Client: The target is an HPt domain-containing protein from Alphaproteobacteria: MISWRCREDSMMLELQDLVQRLEATGRQILETPTQLDLHRDLLQLIHQISVLARAPDLPLFLRSGAKDIETSAVRVARTLEAPASPDLAEIVREMQASLEALRSAIERGRA

The starting nanobody, numbered sequentially, is: EVQLVESGGGVVQPGGSLRLSCAASGSISSVDVAAWYRQAPGKQRELVALILKSGDANSADSVKGRFTISRVNAKDTVYLQMNSLRPEDTALYYCYMFMLEDDGVAMYWGQGTLVTVSS

Computed backbone of the complex, before any changes:
Amino acid sequence: MISWRCREDSMMLELQDLVQRLEATGRQILETPTQLDLHRDLLQLIHQISVLARAPDLPLFLRSGAKDIETSAVRVARTLEAPASPDLAEIVREMQASLEALRSAIERGRA
Amino acid sequence: EVQLVESGGGVVQPGGSLRLSCAASGSISSVDVAAWYRQAPGKQRELVALILKSGDANSADSVKGRFTISRVNAKDTVYLQMNSLRPEDTALYYCYMFMLEDDGVAMYWGQGTLVTVSS
Repeated sequence: MISWRCREDSMMLELQDLVQRLEATGRQILETPTQLDLHRDLLQLIHQISVLARAPDLPLFLRSGAKDIETSAVRVARTLEAPASPDLAEIVREMQASLEALRSAIERGRA
Repeated sequence: EVQLVESGGGVVQPGGSLRLSCAASGSISSVDVAAWYRQAPGKQRELVALILKSGDANSADSVKGRFTISRVNAKDTVYLQMNSLRPEDTALYYCYMFMLEDDGVAMYWGQGTLVTVSS
């Protein structure tokens, strides 16, 4: 039986879109960390994932995954603000791991 | 603590204009993202427009070209100019401010200001 609510489905699609965009931004940071738009793009995504992490209508396991992504994405954003850091790639890969975990949880929950 | 106060909502005819204002009470060191969200009855809250500390702004496709977000940096005041209003713009509009912190984020929401577009 598929449990369906219009509001919950819309938030799920938004979460999937944000995860996909954050994954793409992470890849861009790994490839060209000096690209001027990366910090701006990341901030726009972080605030949106942060709103979802606190949305009471989103299931708890998804809110928890969104919170993990928020934490790791904030670390990426702070590292981008500083002069070039040798740890940037490691920090980005941590964000990528959190994104993969949430994507898998979303896919399992939809079955 | 910090509170956001919206004003400027009201009832307007289709095609009309409104300007929403949002002011932060208290001391905020820096706002990284300011935004307006809206929620119509029975619908999900949605992002309408945002503006970054840099001044870069973006709007949702549904309002692009009609709504313009702006901010006054010195006062942490954010505006939403709403032109060519349509009945589907009827919603409660919320001011939102977001800042990065050392180990997380801080988010502040206003109580909302009602915009009704009807003939």

Consultant: Every structure and binding effect I describe is computed, not measured.

Client: Is predicted binding better after D56I+F98L+G104A, or not?

Consultant: Not. It's worse. The binder's D56, in CDR2, loses its salt bridge to the target's R40. In CDR3, F98 lies against the target's I46 and H47, whereas leucine only grazes I46 and S50. Position 104 stays marginal. Either the lost charge or the lost ring could matter.

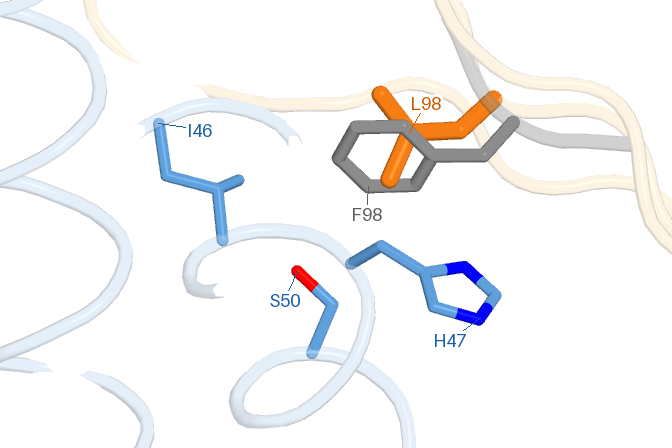
F98L beside the target's I46, H47 and S50, with the old side chain gray, the new one orange and target residues blue. In every panel, a dashed line is a polar contact in that particular model; the description keeps to bonds found in a majority of the models.

Client: If we swap in N58Y+G104V, does the binder hold on any differently?

Consultant: Yes, it is predicted to lose hold, with no reliable placement on the target. Originally, N58 in CDR2 just brushes the target's Q44, and G104 its V74. Both replacements add bulk, but such faint contacts don't explain the decline.

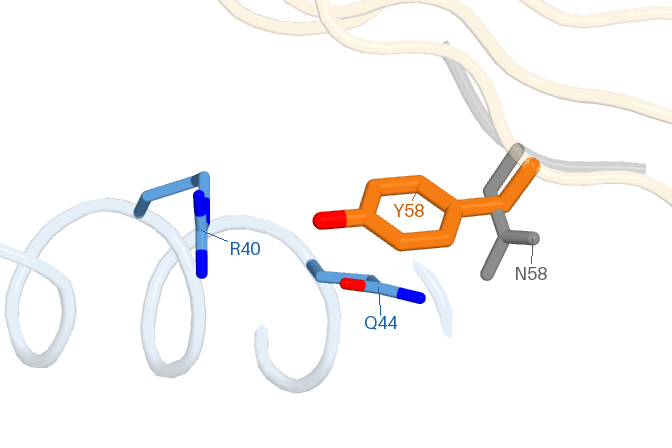
N58Y with the target's R40 and Q44.

Client: What consequence does V33I+E101L have for binding?

Consultant: Essentially none is predicted. In CDR1, the longer I33 keeps valine's contact with the target's H47 and also reaches L43. CDR3 position 101 hydrogen-bonds to the target's R78 through its backbone, which leucine does equally well. The binder's framework L47, however, loses its contacts. The starting design remains the incumbent.

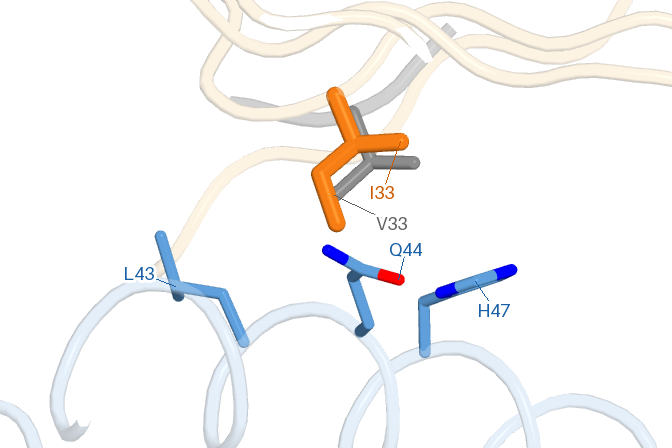
V33I with the target's L43, Q44 and H47.

Client: True or false: with L100I, the binder no longer binds as well as the incumbent.

Consultant: False; it is predicted to bind about as well. L100 in CDR3 rests against the target's L43 and V74, with a backbone hydrogen bond to R78. Isoleucine gives up L43 and that bond but lies against V74 and R78, apparently an even trade.

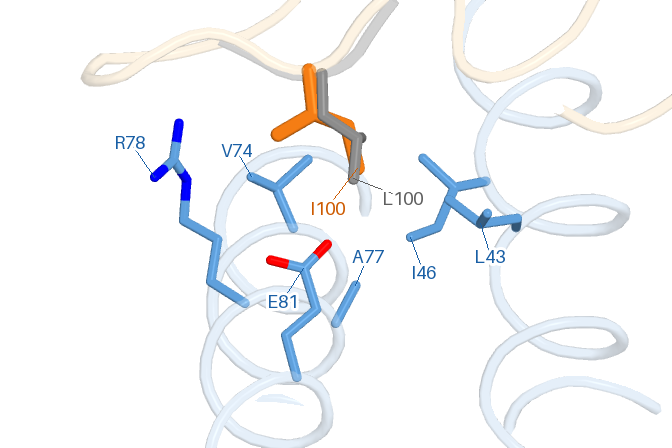
L100I among the target's L43, I46, V74, A77, R78 and E81.

Client: Is binding preserved, improved, or reduced following L52A?

Consultant: Greatly reduced, in the prediction. L52 in CDR2 leans on the target's R40 and Q44, and with alanine no dependable complex emerges. Those long polar side chains have nonpolar stems, which a lone methyl group is probably too short to cover.

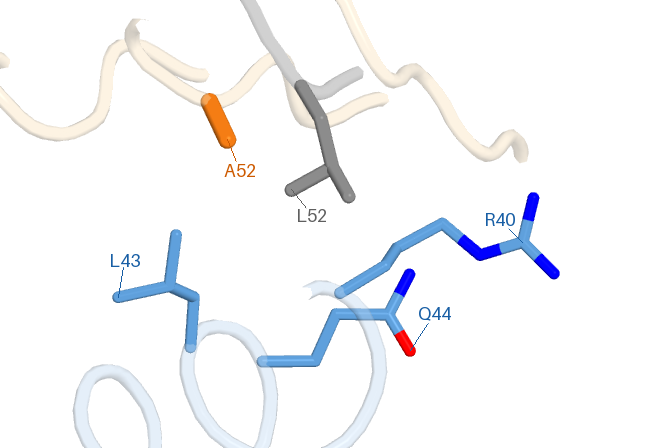
L52A with the target's R40, L43 and Q44.

Client: Relative to the incumbent, would L52H be expected to raise or lower binding?

Consultant: Lower it, most likely. Histidine retains leucine's contact with the target's R40 but loses the target's Q44, and the binder's L47 comes away from H47. Size alone seems insufficient here; a polar ring may cover this surface poorly.

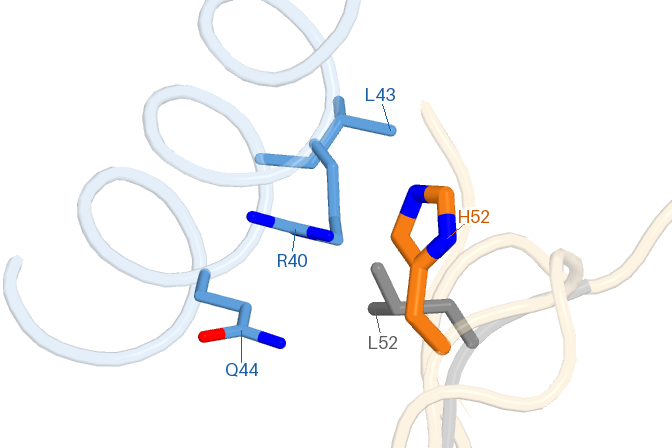
L52H with the target's R40, L43 and Q44.

Client: Is binding better after M107S, or not?

Consultant: Better, yes, by prediction, and this becomes the incumbent. M107 in CDR3 lies across the target's S50, V51 and R54, while serine merely skims R54. Some framework contacts disappear too, so the contacts don't explain the gain. Perhaps a small residue lets the loop settle more comfortably.

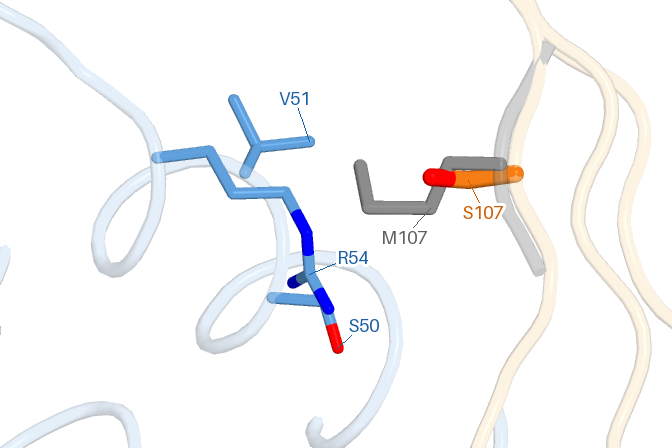
M107S with the target's S50, V51 and R54.

Client: Does the D56T variant hold onto the target any differently?

Consultant: Not really; the prediction is much as before, so the incumbent stays. Threonine forfeits the salt bridge and only brushes the target's R40 and Q44, while the binder's N58 gains a hydrogen bond to that Q44. The bridge appears dispensable here, perhaps because the new bond compensates.

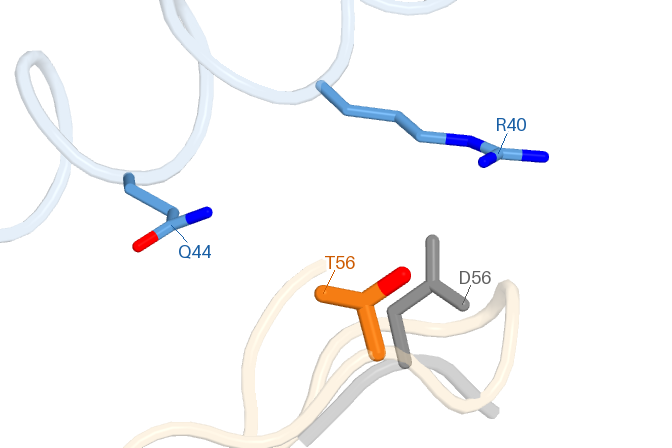
D56T with the target's R40 and Q44.

Client: What does Y96H+F98Y+D102N do to binding?

Consultant: Predicted binding becomes much weaker. Y96 in CDR3 covers the target's H47 and V51; histidine hydrogen-bonds to H47 but abandons V51. Y98 keeps phenylalanine's contacts and adds a hydrogen bond to the target's E70, while N102 loses aspartate's faint touch on R78. The new bonds may not repay the cost of burying polar groups and losing nonpolar contact, though no mutation can be singled out.

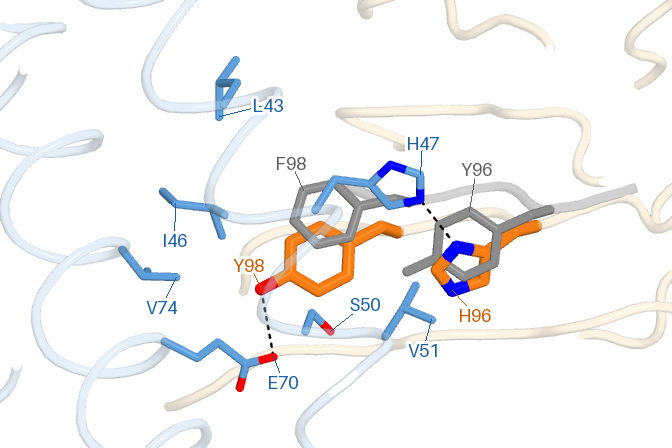
F98Y and Y96H with the target's L43, I46, H47, S50, V51, E70 and V74.

Client: True or false: with D56L+L100F, the binder falls short of the incumbent.

Consultant: True, it is predicted to bind less well. L56 loses the salt bridge to the target's R40, and F100 meets the same L43, I46 and V74 as leucine does. Since threonine is tolerated without that bridge, I suspect a poorly buried leucine at 56 or a crowded ring at 100.

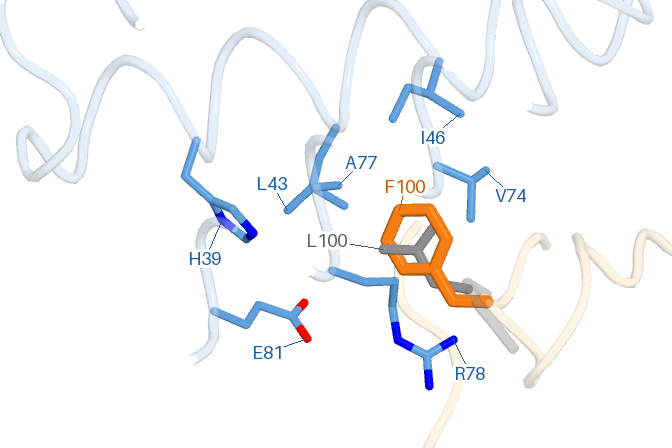
L100F among the target's H39, L43, I46, V74, A77, R78 and E81.

Client: Is binding preserved, improved, or reduced following L52F+F98W?

Consultant: Improved, the prediction says, making this the incumbent. F52 preserves leucine's contacts with the target's R40 and Q44. W98 keeps I46 and H47, extends to L43 and hydrogen-bonds to S50, which tryptophan's ring NH allows. The binder's N58 also bonds to the target's Q44. Larger aromatic faces plausibly fit this helical surface better, but the credit belongs to the pair.

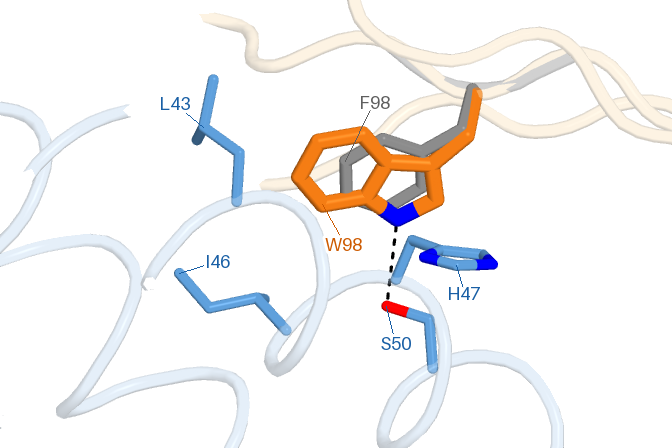
F98W with the target's L43, I46, H47 and S50.

Client: Would V33I+E101L+D102G be expected to raise or lower binding?

Consultant: Raise it, most likely, so it takes over as incumbent. I33 again adds the target's L43 to its H47 contact. The backbone hydrogen bonds to the target's R78 from positions 100 and 101 give way to one from G102, where aspartate had made only slight contact. Glycine's flexibility may allow this rearrangement. V33I+E101L is neutral in the starting design, which points toward D102G, but the different background prevents a firm attribution.

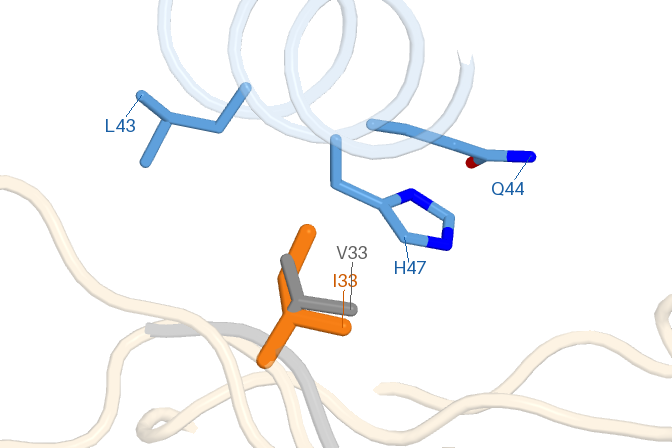
V33I with the target's L43, Q44 and H47.

Client: Is binding better after Y96K+L100M, or not?

Consultant: Not. It's predicted to be far worse, without a trustworthy binding arrangement. In the incumbent, Y96 covers the target's H47 and V51, and L100 meets L43, V74 and R78. Lysine would bring a charge against nonpolar V51, while methionine is a milder substitution. That makes Y96K the likelier cause, though neither is tested alone.

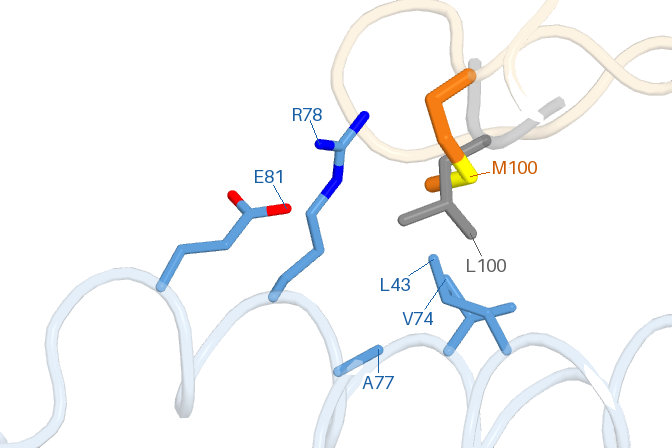
L100M, laid onto the incumbent's pose, with the target's L43, V74, A77, R78 and E81.

Client: If we swap in G102R, does the binder's grip change?

Consultant: Not really; the predicted grip is about the same. Arginine loses glycine's backbone bond and hardly reaches the target's R78, but the backbones of the binder's L100 and L101 bond to it instead. The loop seems to have several ways of holding R78, so glycine isn't essential. The incumbent stays.

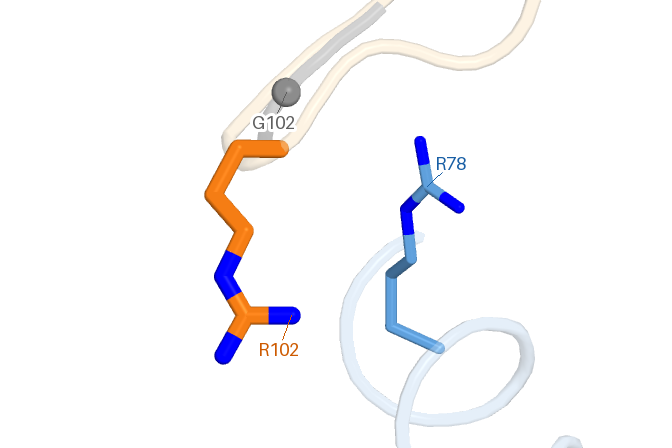
G102R with the target's R78.

Client: What consequence does L100I have in this incumbent?

Consultant: None to speak of; predicted binding is unchanged and the mutation isn't kept. Isoleucine again loses the target's L43 while retaining V74 and R78, and the binder's D103 gains a salt bridge to R78. Either branched hydrophobic residue appears adequate.

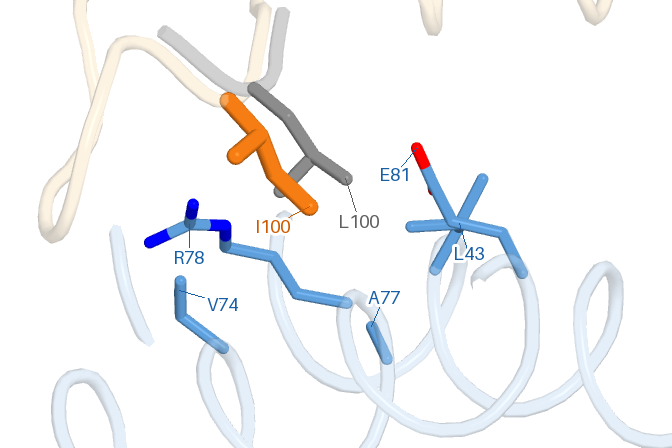
L100I among the target's L43, V74, A77, R78 and E81.

Client: True or false: with L100E+L101F, the binder no longer matches the incumbent.

Consultant: True, predicted binding is far poorer, and no convincing complex forms. L101 has only a glancing contact with the target's R78, but L100 sits against L43 and V74 as well. A carboxylate would plausibly be costly on that greasy patch, despite the nearby arginine. F101 may contribute too.

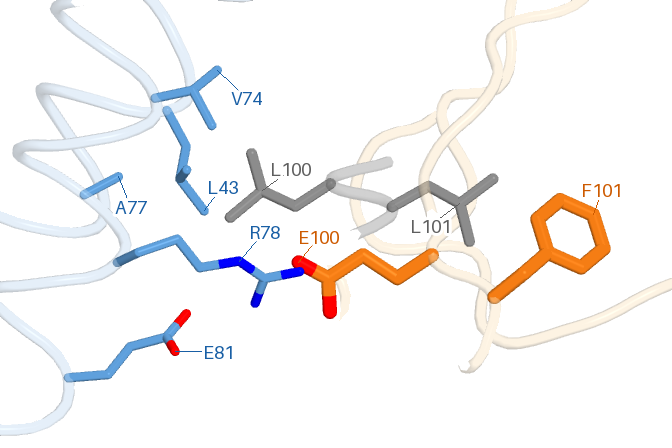
L100E and L101F, laid onto the incumbent's pose, with the target's L43, V74, A77, R78 and E81.

Client: Is binding preserved, improved, or reduced following D56T+G102D?

Consultant: Sharply reduced, by prediction, and the binder docks differently. Position 56 exchanges its salt bridge with the target's R40 for contact with E81, and D102 loses glycine's bond to R78 without finding a steady partner. D56T is neutral in an earlier design that also carries D102, so their effects seem to depend on the surrounding mutations.

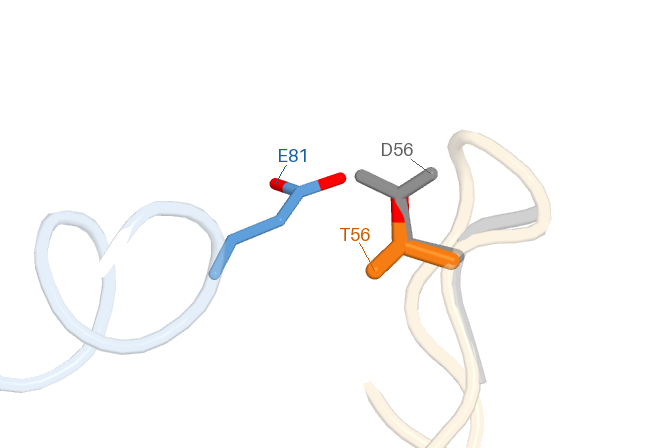
D56T with the target's E81, the old binder laid onto the new pose.

Client: Which design is best overall?

Consultant: The incumbent carrying V33I+L52F+F98W+E101L+D102G+M107S, which has a confidently modelled interface and is predicted to bind far better than the start: EVQLVESGGGVVQPGGSLRLSCAASGSISSVDIAAWYRQAPGKQRELVALIFKSGDANSADSVKGRFTISRVNAKDTVYLQMNSLRPEDTALYYCYMWMLLGDGVASYWGQGTLVTVSS

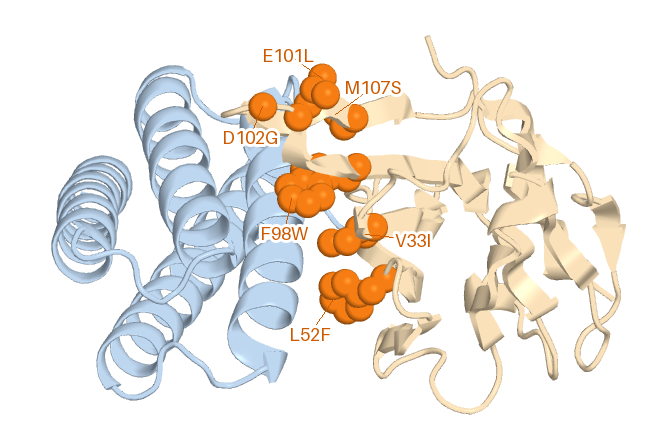
The whole final complex, with the target pale blue, the binder pale orange and side chains that differ from the start as orange spheres.

Client: What does this target want from a binder?

Consultant: The predictions favor nonpolar and aromatic cover for its helical face around L43, I46, H47 and V51. The best design supplies that with I33, Y96 and W98, the last also bonding to the target's S50. Binder position 52 favors a substantial hydrophobic residue against the target's R40 and Q44: leucine, or phenylalanine alongside W98. Position 100 suits leucine or isoleucine against the target's V74, with the neighboring backbone available to R78, and 107 favors serine over methionine.

At the edges, the binder's framework Q44 bonds to the target's S10, and D56 pairs with R40, a bridge whose value seems to depend on context. The predictions argue against alanine or histidine at 52 and, less firmly because the mutations come in groups, against replacing Y96, putting a charge at 100, or making 56 hydrophobic. Extra contacts or hydrogen bonds alone don't ensure better predicted binding.